Side-chain replacements in a nanobody against a cyanobacterial protein

The target was an NADH:ubiquinone oxidoreductase intermediate-associated protein 30 domain-containing protein from Cyanophyceae, or possibly one domain of it.

Target sequence: MIKKLVVAGIFLTLINSTEASAENSNFEDPKQALLTIEAPWVVKTDKTERPSVGSSEATFLEAGNTLQFQGELAAISGNEGLVGFAFIETPVFLDLTRYKYIEFYAKSQDPKVVYTLKIKDDQEEQSTGILTFEQEFVVGTEWTRVKLPVSHFQPKIRGKLANTFELHLSQVRSLSFQINRSNQEVGSPIPLEFALDISSKVYLTNQD

Starting nanobody, numbered sequentially along the chain: EVQLVESGGGLVQAGGSLRLSCVASGIDNGLIFMAWYRQPPGNERDWVATIWDTNIIYADSVKGRFTVSRDNAKNTLYLQMNSLEPEDTATYYCWDHPRRIWGQGTLVTVSS

Here is the predicted structure of the unmutated complex.
Amino acid sequence: MIKKLVVAGIFLTLINSTEASAENSNFEDPKQALLTIEAPWVVKTDKTERPSVGSSEATFLEAGNTLQFQGELAAISGNEGLVGFAFIETPVFLDLTRYKYIEFYAKSQDPKVVYTLKIKDDQEEQSTGILTFEQEFVVGTEWTRVKLPVSHFQPKIRGKLANTFELHLSQVRSLSFQINRSNQEVGSPIPLEFALDISSKVYLTNQD
Amino acid sequence: EVQLVESGGGLVQAGGSLRLSCVASGIDNGLIFMAWYRQPPGNERDWVATIWDTNIIYADSVKGRFTVSRDNAKNTLYLQMNSLEPEDTATYYCWDHPRRIWGQGTLVTVSS
């Protein structure tokens, strides 16, 4: 039985990600669908999530068709893996089993900075939101197409590979764009400034 | 185990050209997310270019002079360097981002 979140008088028009994703696909072209994002994006940093130790700052603005995500990650010393991050996050209810790729456009202030697309599935309840599935990407200073294979998400717990977990593709519950200081080619002795613009439209596709 | 070995460095006069190779061993699925860096003598390592999927992004200082390519059949990443300047003198490294692996480096010296 599918529990409809809307029944509780909440915005949630999606019943569960399996049914909603399969039926909410905007299939004008069977090779792609526009991902429907109905909830606001929320910006979070190590300061908001771990206020006793975090000092990174970030801002977020949705301007027209662009998500503007920018800030400064604090230098980290002695707190590797616990601080030095920022992300924007939105709840979703998606079923990815019918799609090969997630696609969007982005551009970066600094083309050597690495970003992460992060998702959580229904296992987040058991993991208290610690279990994530992640892929990294890089973009130039001009709008760049990012095409991420759905099959390449890697399970992580606090930034460490967690190979005992598999992504439940039919039960995706959140989507995030993240930056981590520890994912950069240089360690974390100095603060890192970043600015990422992301297209507000995200597509699910099958085109190779 | 993945290993990266750079080659093709050497001495070249200003205005000349050089082609660097980075051969990767132990990779089955192609060179998807790779970069070139360089370290000038006595200085920090500088980013040169990144190849990610079909996108190639260059540092401003080399754009138009350097070209990255790859040959997945040979598991080899290339850096074609044209119109070399003395400021291009450095040890050049390739980087495999998913595995966080550096090569050993190859020295390029550009003489006036």

All structures and binding outcomes here were computed, and none was measured in an experiment.

Trial 1. With the starting nanobody as the current lead, the first replacement was H97->M in CDR3. The histidine had rested against target V114 and formed a hydrogen bond with target E136. The calculation strongly disfavored the change. The variant could not be placed reliably on the target, so its contacts were unknown. Methionine has no side-chain hydrogen-bond donor, and probably left the carboxylate of E136 short of a partner.

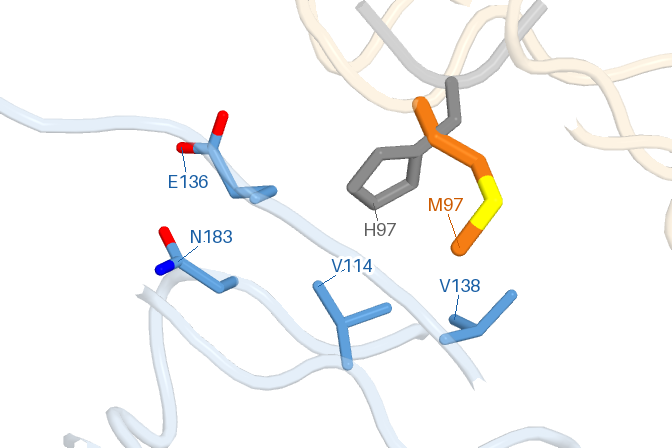
H97->M is shown with the old side chain in gray, the new one in orange, and target V114, E136, V138 and N183 in blue. These views use one predicted model apiece and draw its polar contacts as dashes; the text follows the consensus of the predictions, so the two can differ.

Trial 2. In CDR1, F33->Y added a hydroxyl to a ring that lay against target V114, E136 and V138. Predicted binding was much weaker, and no dependable model of the complex emerged. A hydroxyl needs both room and a hydrogen-bonding partner, and this spot between valines may not have supplied them.

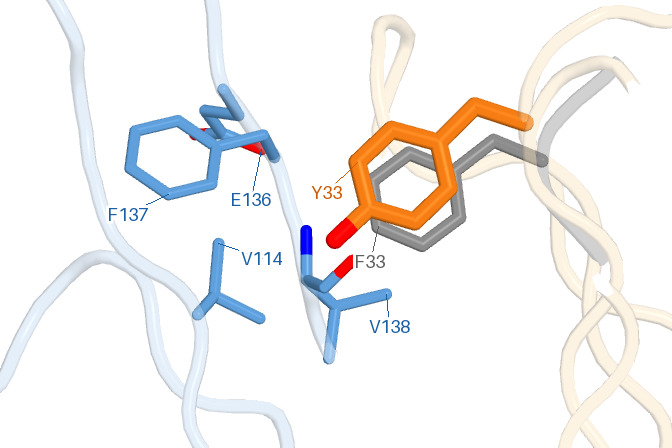
F33->Y is shown with target V114, E136, F137 and V138.

Trial 3. N55->S shortened a CDR2 residue that was hydrogen-bonded to the backbone of R145, in a target strand. The predicted effect was negative. The binding geometry was uncertain, but serine, although polar, may have been too short to reach that backbone.

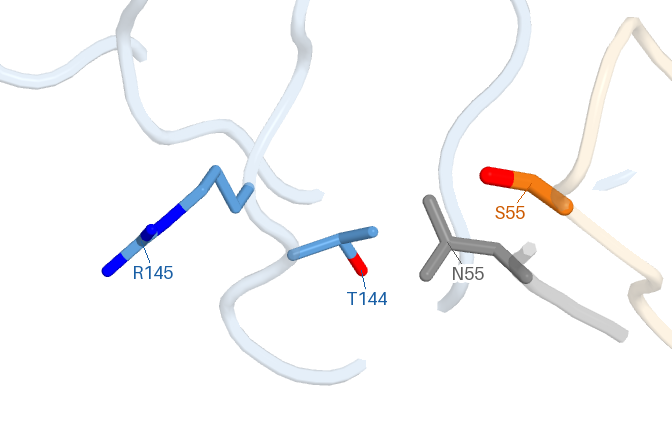
N55->S is shown beside target T144 and R145.

Trial 4. N55->Y put a large aromatic side chain in place of the same asparagine, the partner of the target's R145 backbone. This variant came out behind in the prediction, with its position on the target unresolved. Tyrosine can form hydrogen bonds, but its hydroxyl sits at the far end of a rigid ring and was unlikely to land where the amide had been.

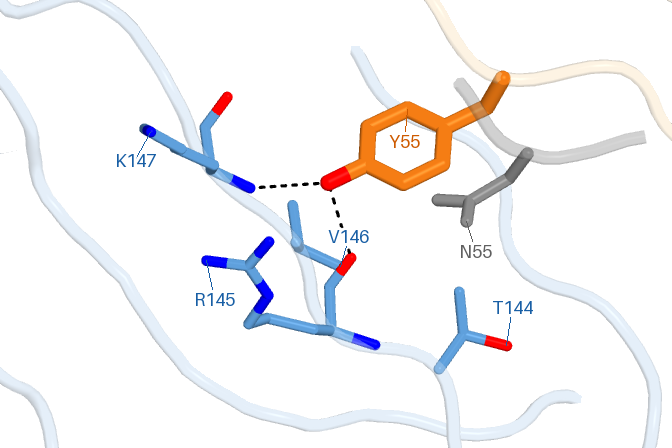
N55->Y is shown with target residues T144 through K147.

Trial 5. I57->R introduced a positive charge in CDR2, where isoleucine had touched the target loop residues P111, V139 and G140. The replacement was computed to be highly unfavorable, and the complex could not be modelled with confidence. Proline, valine and glycine offer a largely nonpolar surface, which probably could not repay the cost of pulling water away from arginine's charged tip.

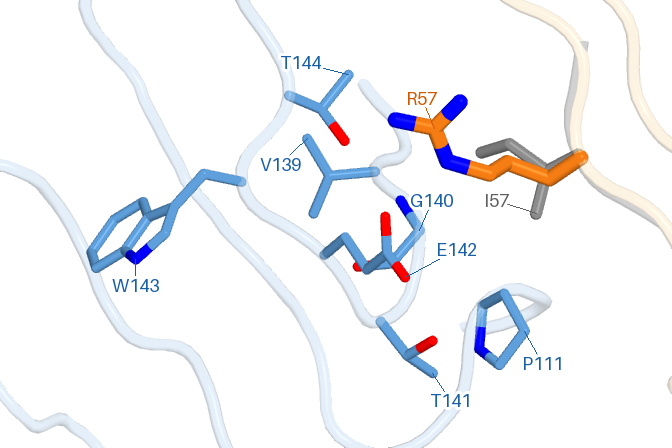
I57->R, laid onto the earlier design's pose, is shown with target P111 and V139 through T144.

Trial 6. F33->E exchanged the CDR1 ring that covered target V114, E136 and V138 for an acidic side chain. It fell far behind the current lead in the prediction. No trustworthy arrangement was found, though the chemistry suggested two costs: less nonpolar surface against the valines, and a negative charge close to that of E136.

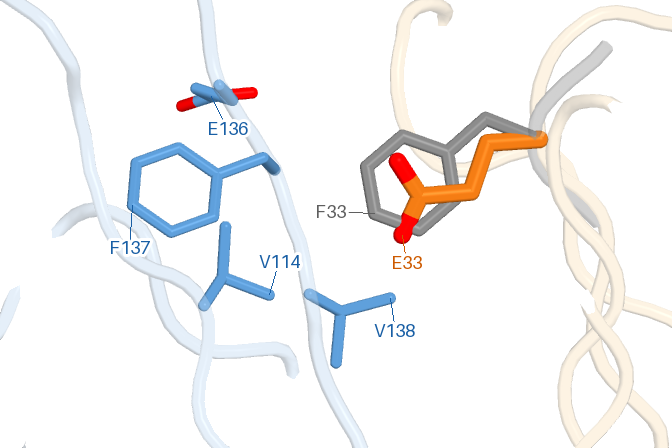
F33->E, laid onto the earlier design's pose, is shown with target V114, E136, F137 and V138.

Trial 7. R100->I changed the CDR3 arginine that formed a salt bridge with target E136. The predicted effect was strongly negative, and it was unclear how the variant would sit. Isoleucine can neither balance a carboxylate's charge nor donate a side-chain hydrogen bond, so loss of the ion pair was the likely cause.

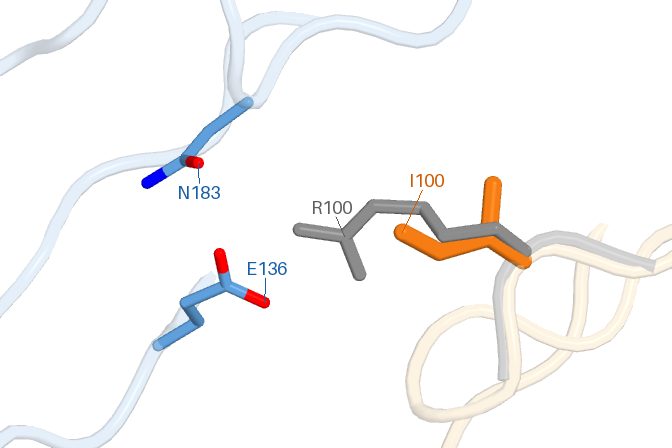
R100->I, laid onto the earlier design's pose, is shown near target E136 and N183.

Trial 8. H97->K placed a positively charged amine where histidine had touched target V114 and hydrogen-bonded to E136. Predicted binding was far weaker, with no reliable contacts to inspect. Opposite charge alone was apparently insufficient. Lysine's long, flexible chain may have positioned its donor poorly, and binder R100 already supplied a positive partner for E136.

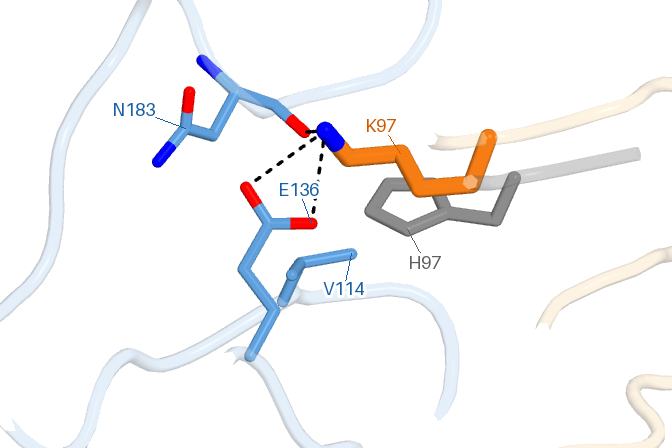
H97->K is shown with target V114, E136 and N183.

Trial 9. F33->L substituted a smaller, branched hydrocarbon for the ring lying on target V114, E136 and V138. The calculation disfavored it, though less severely than tyrosine or glutamate, and its placement remained in doubt. Together, these variants suggested that the site preferred a nonpolar side chain, and that a flat ring filled it better than leucine did.

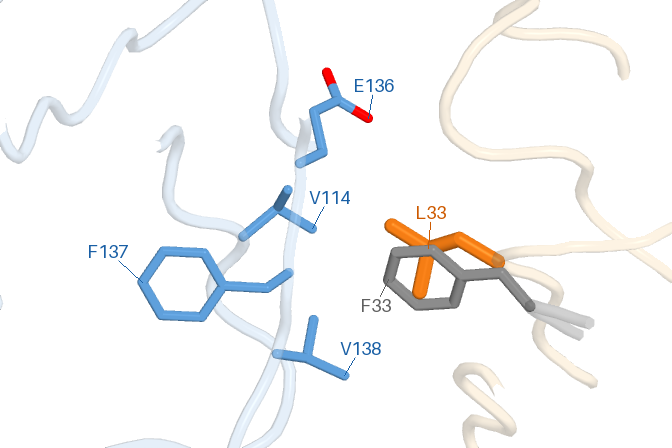
F33->L is shown among target V114, E136, F137 and V138.

Trial 10. N55->F replaced the amide that bonded to the target's R145 backbone with a nonpolar ring. This was computed to be very unfavorable and gave no convincing bound structure. Serine, tyrosine and phenylalanine had all scored below asparagine, and the only one without a polar group fared worst. Both the reach and the polarity of asparagine therefore seemed to matter.

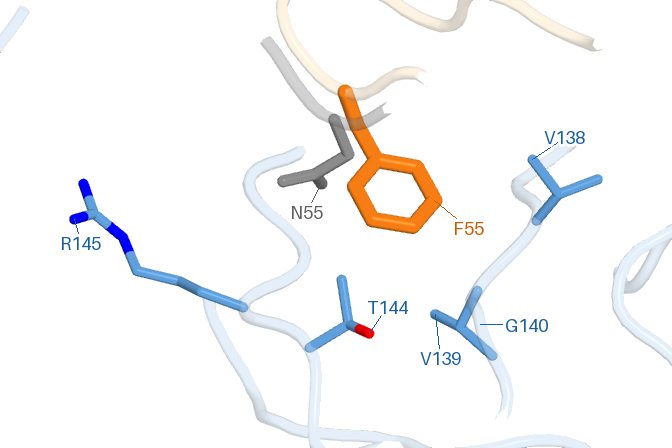
N55->F is shown with target V138, V139, G140, T144 and R145.

Trial 11. R100->S put a small, neutral, polar residue in place of the arginine paired with target E136. Predicted binding was weaker, although the drop was smaller than with isoleucine. The bound geometry was again uncertain. Serine may have suited the polar surroundings better than a hydrocarbon did, but it had neither the length nor the charge for a salt bridge.

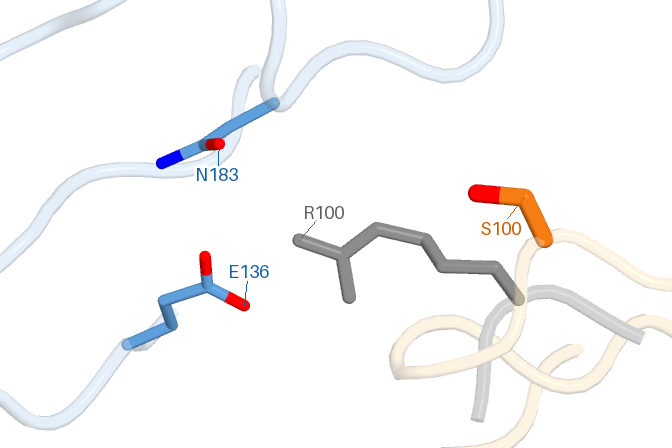
R100->S is shown near target E136 and N183.

Trial 12. I57->F enlarged the CDR2 side chain that met target P111, V139 and G140. The calculation strongly favored it, and the variant became the current lead. F57 kept those contacts and also reached target V138, while binder F33 lost touch with E136. A broad ring can lie closely against proline and over the flat surface left by glycine. Fuller nonpolar coverage probably explained the gain, consistent with the opposite result for arginine.

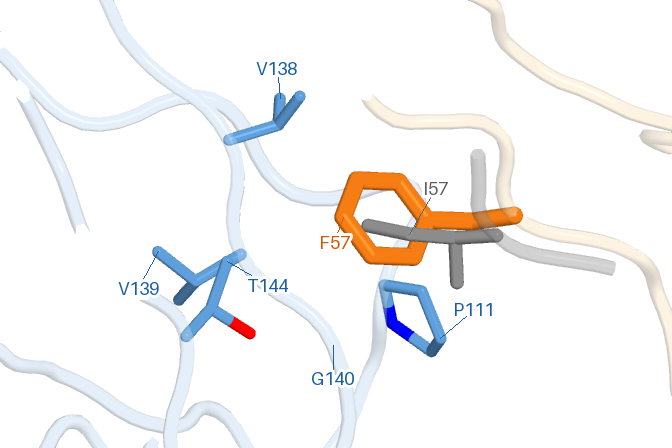
I57->F is shown with target P111, V138, V139, G140 and T144.

Trial 13. On the design carrying F57, H97->Q introduced an amide where histidine contacted target V114 and hydrogen-bonded to E136. The predicted effect was positive, so Q97 joined F57 in the current lead. Glutamine preserved both interactions, fitted more closely against E136, and added a hydrogen bond to the backbone of target N183. Binder F33 also regained E136 and touched F137. A neutral amide can both donate and accept hydrogen bonds, which probably let it link E136 and N183 in a way that methionine and lysine could not.

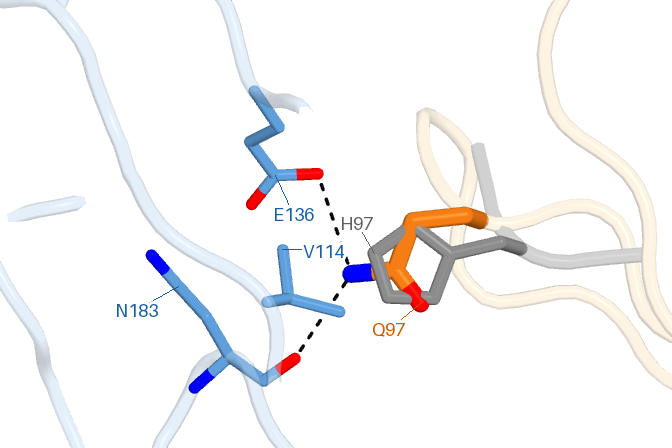
H97->Q is shown with target V114, E136 and N183.

Trial 14. W52->H reduced the size of a CDR2 ring that spread over target F137, V138, V146 and L148. The variant came out ahead in the prediction and became the current lead, carrying H52, F57 and Q97. Histidine stayed against F137 and V138, gave up V146 and L148, and formed a hydrogen bond to the backbone of target E136. Nearby, binder N55 settled against target T144 and recovered the bond to the R145 backbone seen in the starting design. The smaller ring may have let CDR2 sit more snugly, with the polar contacts outweighing the lost hydrophobic ones.

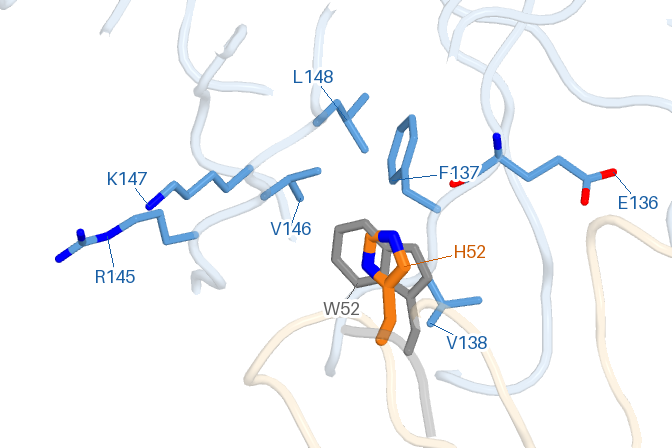
W52->H is shown with target E136 through F137 and V138, and R145 through L148.

Trial 15. P98->L replaced a CDR3 proline that only grazed target E136. Predicted binding was essentially unchanged, and the current lead was retained. Leucine found no lasting contact with the target, and binder Q97 slipped away from V114. The position probably lay too far to the edge for extra nonpolar bulk to help.

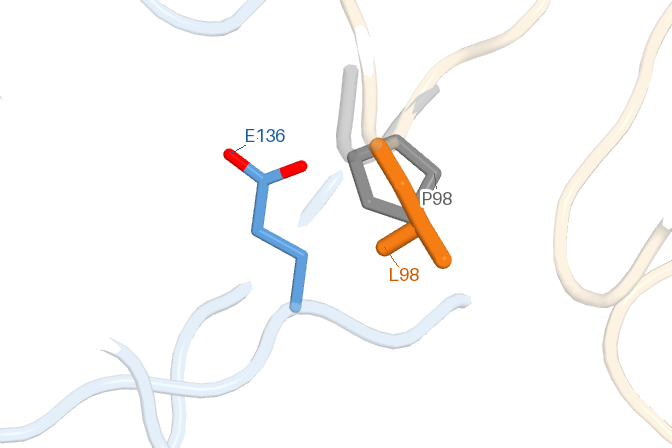
P98->L is shown near target E136.

Trial 16. I32->T made a CDR1 residue smaller and more polar at a point where it just brushed target H152. The predicted effect was neutral, so the replacement was not kept. Threonine made the same faint contact, suggesting that neither side chain contributed much to the interface.

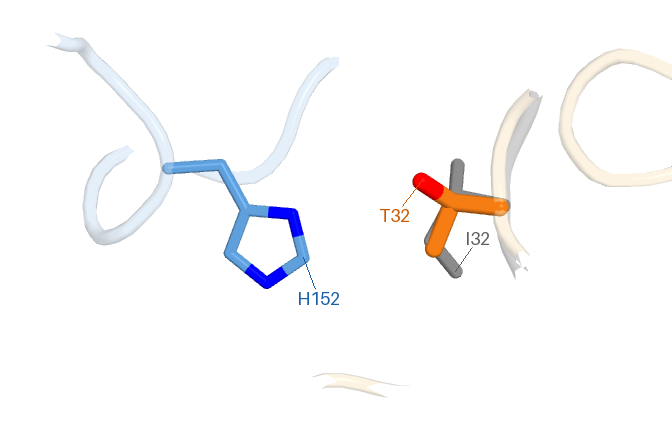
I32->T is shown near target H152.

The best design overall was the one from trial 14, combining I57->F, H97->Q and W52->H. Its predicted binding was far stronger than that of the starting nanobody, and its interface was modelled with confidence.

Final sequence: EVQLVESGGGLVQAGGSLRLSCVASGIDNGLIFMAWYRQPPGNERDWVATIHDTNIFYADSVKGRFTVSRDNAKNTLYLQMNSLEPEDTATYYCWDQPRRIWGQGTLVTVSS

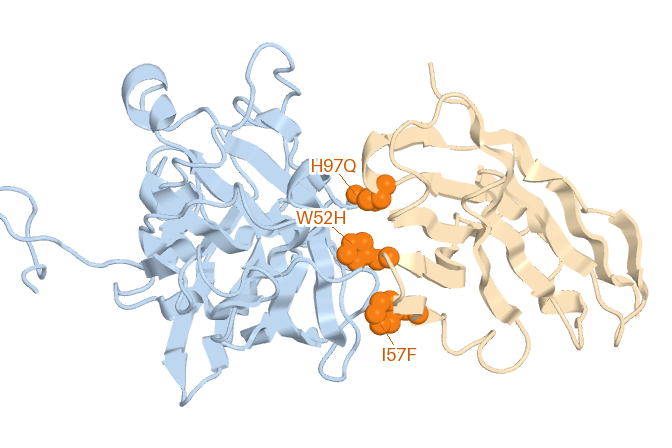
The whole final complex is shown with the target in pale blue, the nanobody in pale orange, and the side chains that differ from the start as orange spheres.

For this target, the predictions favored nonpolar aromatic rings on the hydrophobic patches. Binder F57 covered target P111 and V138 through G140, while binder F33 lay on V114 and E136 through V138. Charge was strongly disfavored at both positions, and at position 33 even an added hydroxyl was costly.

Around target E136, the predictions favored well-placed polar groups. Binder R100 supplied the salt bridge and Q97 a neutral hydrogen bond, and both also bonded to target N183 in the final model. The compact ring of H52 engaged the E136 backbone and was preferred to tryptophan. Methionine or lysine at 97, and removal of the arginine at 100, were changes to avoid. At the target's R145 backbone, binder N55 was favored over both shorter and aromatic alternatives.

Binder positions 32 and 98 were indifferent to the replacements tried. The remaining contacts, binder N29 with target H152, W47 with P111 and K112, and Y37 and W102 with E185, were never varied, so their preferences stayed unknown.